# Tracing substitutions in a minibinder against an MD-2-related protein

The target was an MD-2-related lipid-recognition domain-containing protein from the obscura group: MKTTLLSTEFNYDGNYVEYFGLDPGKSKGVLGNLTKPMTKIFMDIRVVNEVMQRVVYKIDNFDGCAFLNNRVISRIFSRWYEAIVGNTTHFKCPVRPGIYYLENGATTGLVSQYLPAGTFHVSVRVKPIYGGPFAIEIIWRYMRK

The starting design was a 63-residue minibinder: MTKKEKLEKIEKEFPENFEKIYKELKKEVPKNGKMTEEEAYKLAKKFAKFFYDFYKALVNEEE

Modelled complex:
Amino acid sequence: MKTTLLSTEFNYDGNYVEYFGLDPGKSKGVLGNLTKPMTKIFMDIRVVNEVMQRVVYKIDNFDGCAFLNNRVISRIFSRWYEAIVGNTTHFKCPVRPGIYYLENGATTGLVSQYLPAGTFHVSVRVKPIYGGPFAIEIIWRYMRK
Amino acid sequence: MTKKEKLEKIEKEFPENFEKIYKELKKEVPKNGKMTEEEAYKLAKKFAKFFYDFYKALVNEEE
Repeated sequence: MKTTLLSTEFNYDGNYVEYFGLDPGKSKGVLGNLTKPMTKIFMDIRVVNEVMQRVVYKIDNFDGCAFLNNRVISRIFSRWYEAIVGNTTHFKCPVRPGIYYLENGATTGLVSQYLPAGTFHVSVRVKPIYGGPFAIEIIWRYMRK
Repeated sequence: MTKKEKLEKIEKEFPENFEKIYKELKKEVPKNGKMTEEEAYKLAKKFAKFFYDFYKALVNEEE
């Protein structure tokens, strides 16, 4: 069974991030330049079946700091997180301003053997405030045969 | 693996994931009160449920 990445989209809020997107000269790397600290991280996650126009999965304000700061949690789900960050530094809250690199951020997000055949997109919004606007957003589009 | 087999695996993994997370989080329930045992239980259940719900939603979209 084969999963093809159709596209990756990057969006960001200029109040928090100066740049968020493909690292120039890299095929899979994603570069982010955070200009304000993020002491809290909340994540909105969506999985959408594009053919059926159906929201398959939805969660709002998922506690990202609890995930990042607890190695047992990230290890259980290491195939997702580790696939995205690769050999880069593991993230911890608070996240200080600076330049960050996601080794595989543009190639595979939530790739899973459980993803059915079809065309789907996965979106993750990273937010510094519960219920607030996102600082960054990544949208991966996949086709699975 | 069939859809039924995938769902059965997800059902089996949920309590295993909960116990692993809860055991680790209980280390943060020290005498100095950084986290209560109830808070550790709720957090462990929340994360185990997140992954259960996520995988189950993907499998149920099959067919």

The structures and the effect of each sequence change were computed rather than measured.

The target's site combined hydrophobic residues from helices (I73, I76, F77, W80) and strands (V47, Y57, F62) with a loop bearing Y114 and P116. The binder's second helix laid F47, F50, F51 and F54 across this surface, while its first helix touched target V72, I76 and Y114. In the binder's tail, E61 met the target's polar N49 and R54. Each mutant was built on and compared with the incumbent, the best design so far.

## Y55E + E61A

Y55E + E61A was predicted to be deleterious. Binder position 55 traded packing against target W80 and S112 for a salt bridge to R79. Alanine at 61 lost the hydrogen bond to target N49 and the salt bridge to R54, touching only V56. In this background, the losses may have outweighed the new charge pair.

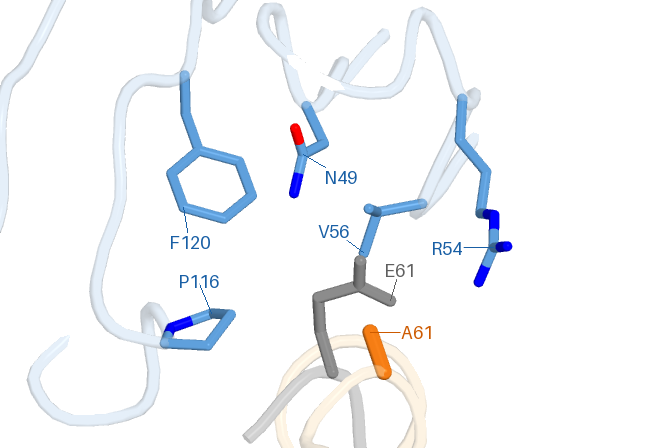
E61A is shown with the old side chain gray, the new one orange, and target N49, R54, V56, P116 and F120 blue. Here and below, any dashes link polar atoms that lie close in one sampled model; only those that persist from model to model count as bonds in the text.

## K9F + E61D

K9F + E61D was predicted to be strongly deleterious, and the binder could not be placed reliably. Aspartate keeps glutamate's charge but may have been too short for target N49 and R54. The new phenylalanine near target Y114 could also have been responsible.

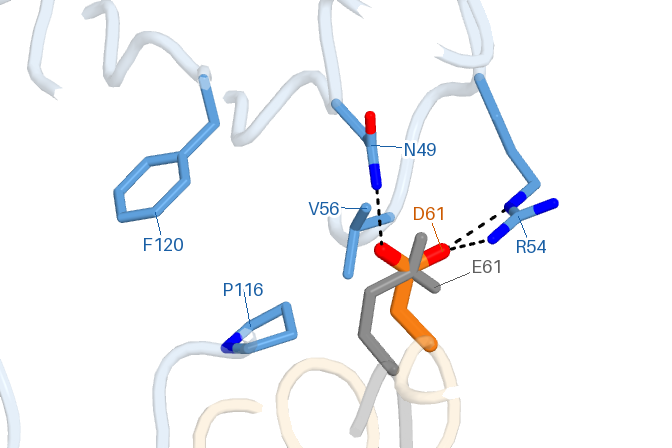
E61D appears beside target N49, R54 and V56.

## K6L + I21T + L58I + E61D

The prediction for K6L + I21T + L58I + E61D was strongly deleterious, with no dependable structure. Besides shortening binder E61, it changed residues that had rested against target V47, I76, Y114 and L115, so no single cause emerged.

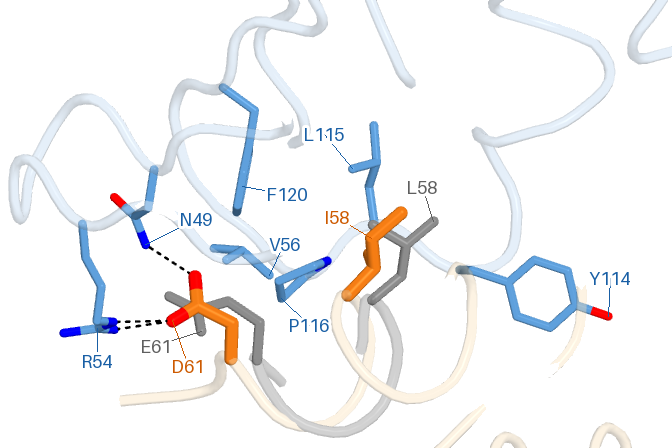
E61D and L58I are shown with target N49, R54, Y114 and L115.

## I10Y + I21F + F47W + L58W

I10Y + I21F + F47W + L58W was predicted to be highly deleterious. Every substitution enlarged an interface residue, including binder F47, which had sat against target F62, A66, F67 and I73. Crowding was plausible, but the complex was too uncertain to confirm it.

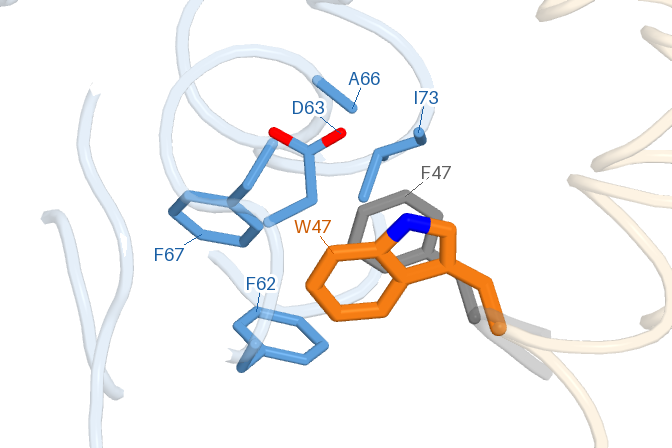
F47W is laid onto the incumbent's pose among target F62, A66, F67 and I73.

## F51L + E61M

For F51L + E61M, the predicted effect was strongly deleterious, leaving the binding mode unresolved. Leucine removed a ring that had contacted target F77 and W80, and methionine could not reproduce glutamate's salt bridge to target R54. Their effects could not be separated.

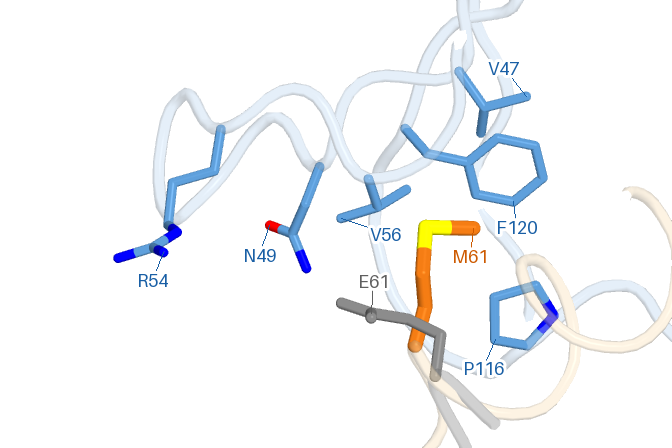
E61M is drawn near target N49, R54 and F120.

## K9R + D53E + E61R + E62S

K9R + D53E + E61R + E62S was predicted to be severely deleterious and gave no trustworthy placement. Arginine at binder position 61 may have repelled target R54, the glutamate's former partner, although the other substitutions could have contributed.

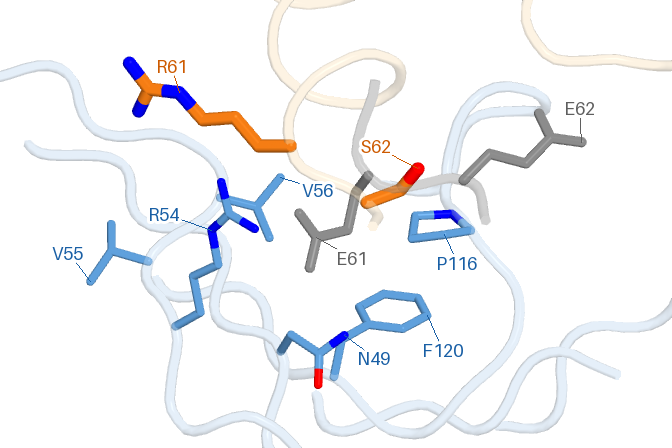
E61R and E62S appear with target N49, R54 and P116.

## E28Q + Y55E

E28Q + Y55E was predicted to be beneficial and became the incumbent. Binder position 28 made no steady contact before or after. E55 kept tyrosine's contact with target Y114 but lost W80 and S112, and binder E62 slipped from target P116. These contacts did not explain the gain.

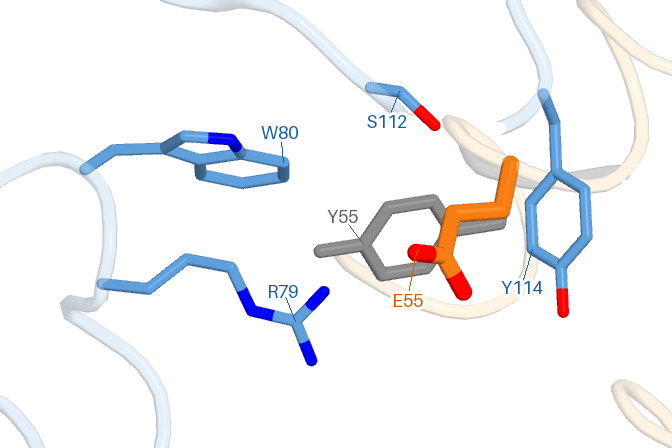
Y55E is shown among target R79, W80, S112 and Y114.

## F51I + L58A + E62H

F51I + L58A + E62H was predicted to be beneficial, and all three were carried forward. The smaller I51 still touched target F77, A58 retained target Y114 and L115, and H62 rested on target P116. Binder F54 also gained target V111 and S112, while binder E55 reached target W80. Trimming two bulky side chains may have let the helix settle closer.

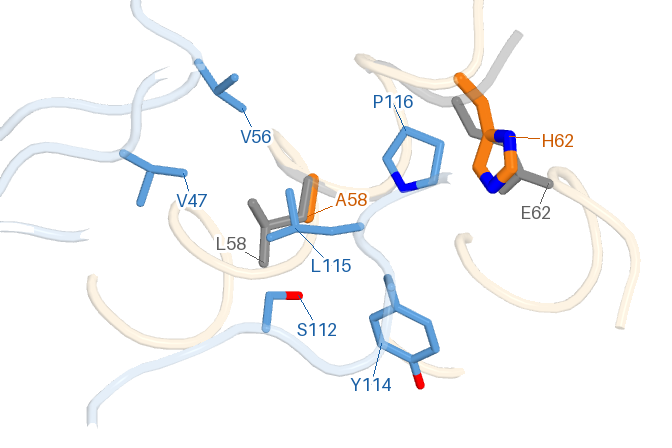
L58A and E62H are drawn with target Y114, L115 and P116.

## K9Q + I51A

The predicted effect of K9Q + I51A was deleterious. Binder position 9 only grazed target Y114 either way, but A51 lost target F77. Binder F47 also lost that ring, and binder F54 lost target W80, suggesting that alanine left the hydrophobic center underfilled.

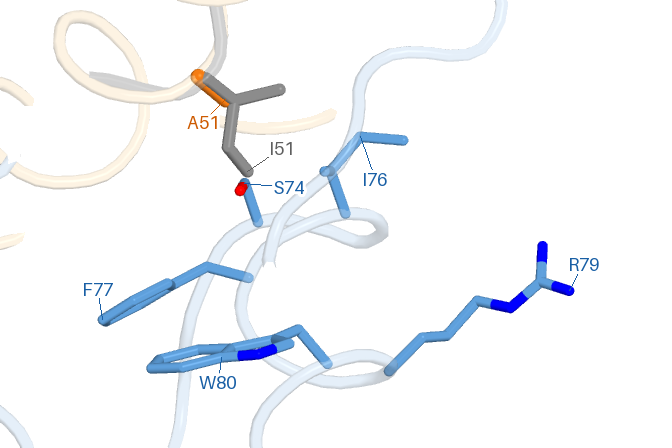
I51A appears beside target S74, I76, F77 and W80.

## L25Y + E55V

L25Y + E55V was predicted to be strongly deleterious. In the incumbent, binder E55 formed a salt bridge to target R79 and a hydrogen bond to S112, and lay against W80 and Y114. Nonpolar valine kept only Y114, a plausible source of the penalty. Binder Y25 meanwhile exchanged target N70 for I73, and binder K6 and I10 lost target Y114.

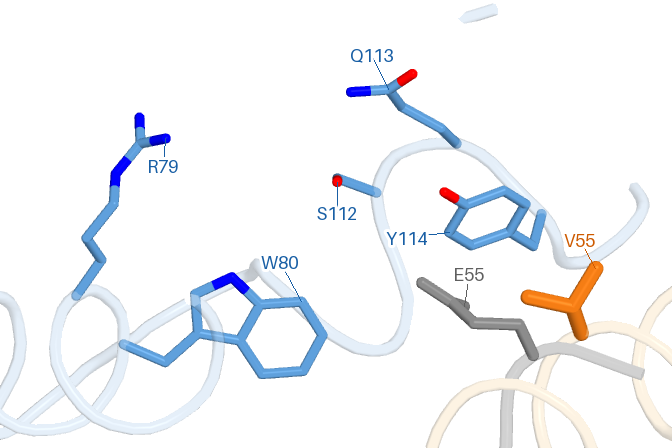
E55V is shown with target R79, W80, S112 and Y114.

## K20E + M35K + E55K + H62E

K20E + M35K + E55K + H62E was predicted to be highly deleterious. Binder K55 lost the links to target R79, W80 and S112, and binder E62 only brushed target P116. A new salt bridge from binder E20 to target R75 evidently did not compensate, while position 35 stayed out of contact.

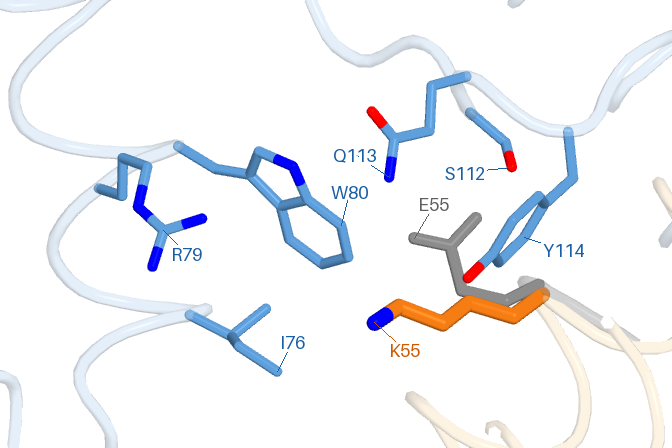
E55K is drawn near target R79, W80 and S112.

## K9Q + I51A + D53N

The prediction for K9Q + I51A + D53N was deleterious. Binder positions 9 and 53 remained marginal to the interface, while A51 merely skimmed target F77. This again suggested that a methyl group was too small there.

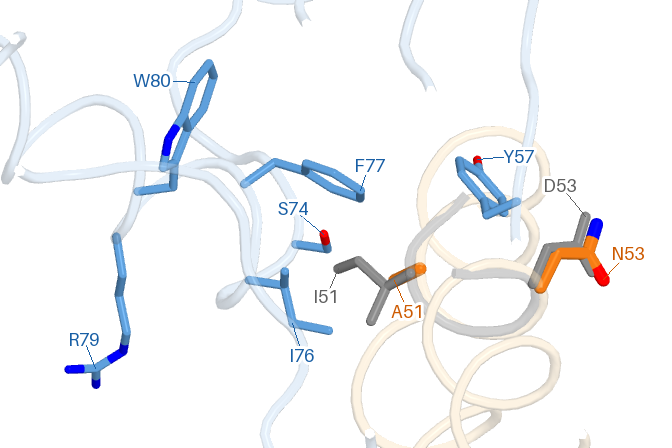
I51A and D53N appear with target Y57, I76 and F77.

## K46M + D53N + E61R

K46M + D53N + E61R was predicted to be severely deleterious. Binder positions 46 and 53 made only glancing contacts before and after. R61 kept target P116 but lost N49, R54, V56 and F120, consistent with a long cation turning away from the target's arginine.

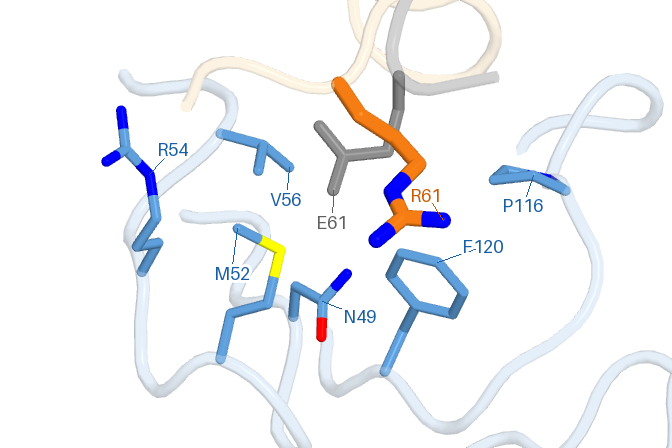
E61R is shown beside target N49, R54 and P116.

## K9Q + I10V + I21L + E61A

K9Q + I10V + I21L + E61A was predicted to be beneficial and replaced the incumbent. Binder Q9 and V10 lay against target Y114, and binder K6 and E13 gained hydrogen bonds to it, although K6 also neared the like-charged target R144. Binder L21 added target V72 to I73 and I76.

A61 gave up the salt bridge, but its backbone hydrogen-bonded to target N49 and R54, and it retained V56, P116 and F120. In the first mutant, the same alanine had kept only V56, so its fit apparently depended on the rest of the binder.

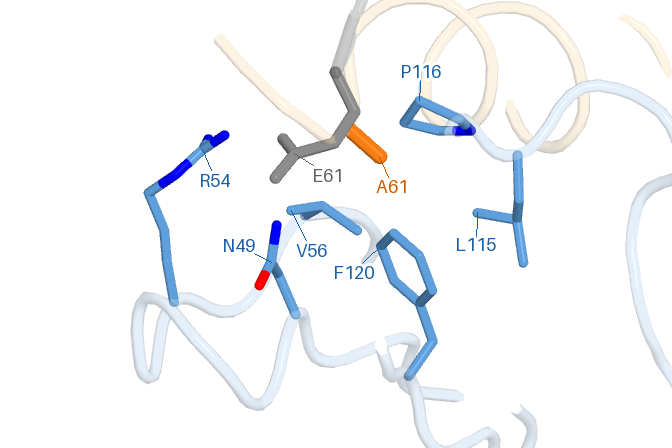
E61A is drawn among target N49, R54, V56, P116 and F120.

## Q9F + V10W + F54M

Q9F + V10W + F54M was predicted to be strongly deleterious, with no reliable complex. Binder F54 had spanned target V47, Y57, W80, L110, V111 and S112, a surface that flexible methionine might fill poorly. The two new rings may also have crowded target Y114.

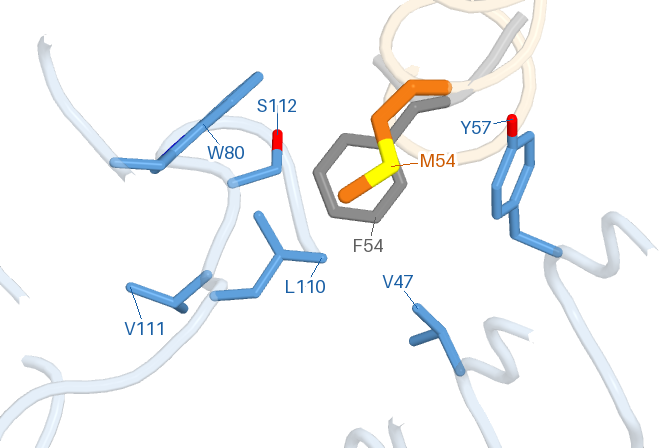
F54M appears with target V47, Y57, W80 and V111.

## L25D + F47I + A61K + E63G

For L25D + F47I + A61K + E63G, the prediction was highly deleterious and the binder's position uncertain. Possible causes included a charge facing hydrophobic target V72 and I73, the loss of a ring among target F62, F67 and F77, and a lysine near target R54.

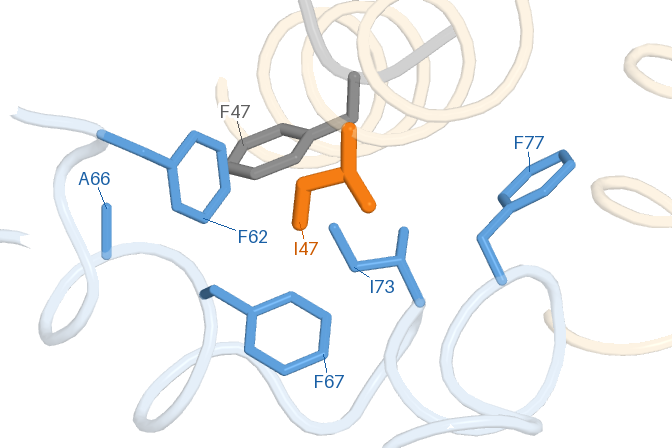
F47I is shown among target F62, A66, F67, I73 and F77.

## K6M + E13D + H62N

K6M + E13D + H62N was predicted to be neutral, so the incumbent stayed. Methionine removed the like charge near target R144, and N62 added a hydrogen bond to target N49. Binder positions 6 and 13 lost their hydrogen bonds to target Y114, perhaps cancelling those gains.

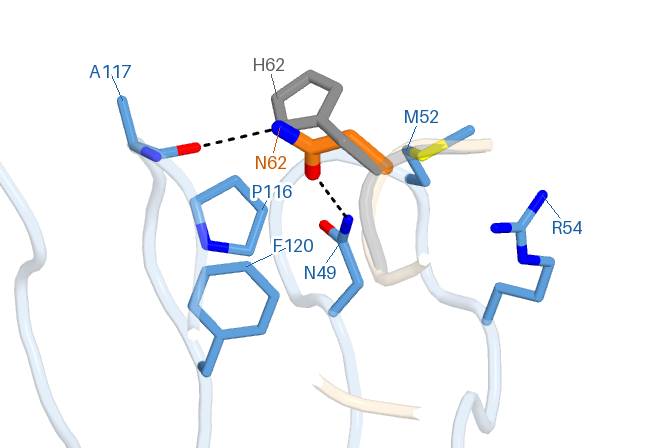
H62N is drawn beside target N49, P116 and A117.

## The final design and what the target wants

The best design came from the K9Q + I10V + I21L + E61A mutant: MTKKEKLEQVEKEFPENFEKLYKELKKQVPKNGKMTEEEAYKLAKKFAKFIYDFEKAAVNAHE

It also carried E28Q + Y55E and F51I + L58A + E62H, and was predicted to be far better than the start, with a confidently modelled interface.

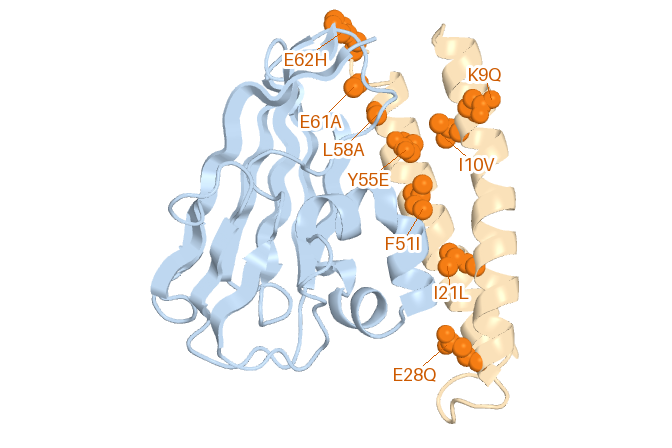
The final complex shows the target in pale blue, the binder in pale orange, and side chains that differ from the start as orange spheres.

The predictions favored an aromatic core on the binder's second helix, with F47 against target F62, F67 and F77, F50 against target I45 and I59, and F54 against target Y57 and W80. Beside it, they favored a medium hydrophobe at 51, a small residue at 58, and glutamate at 55 facing target R79 and S112. On the first helix, leucines at 21 and 25 covered target V72 and I73, while valine at 10 and its polar neighbors surrounded target Y114. At binder position 61, target N49 and R54 accepted glutamate or, in the final background, the backbone of alanine.

The predictions disfavored mutants with a positive charge at binder position 55 or 61, valine at 55, aspartate or methionine at 61, alanine at 51, replacements for F47 or F54, or new aromatic rings on the first helix. Because every mutant combined substitutions, each of these preferences remained an inference.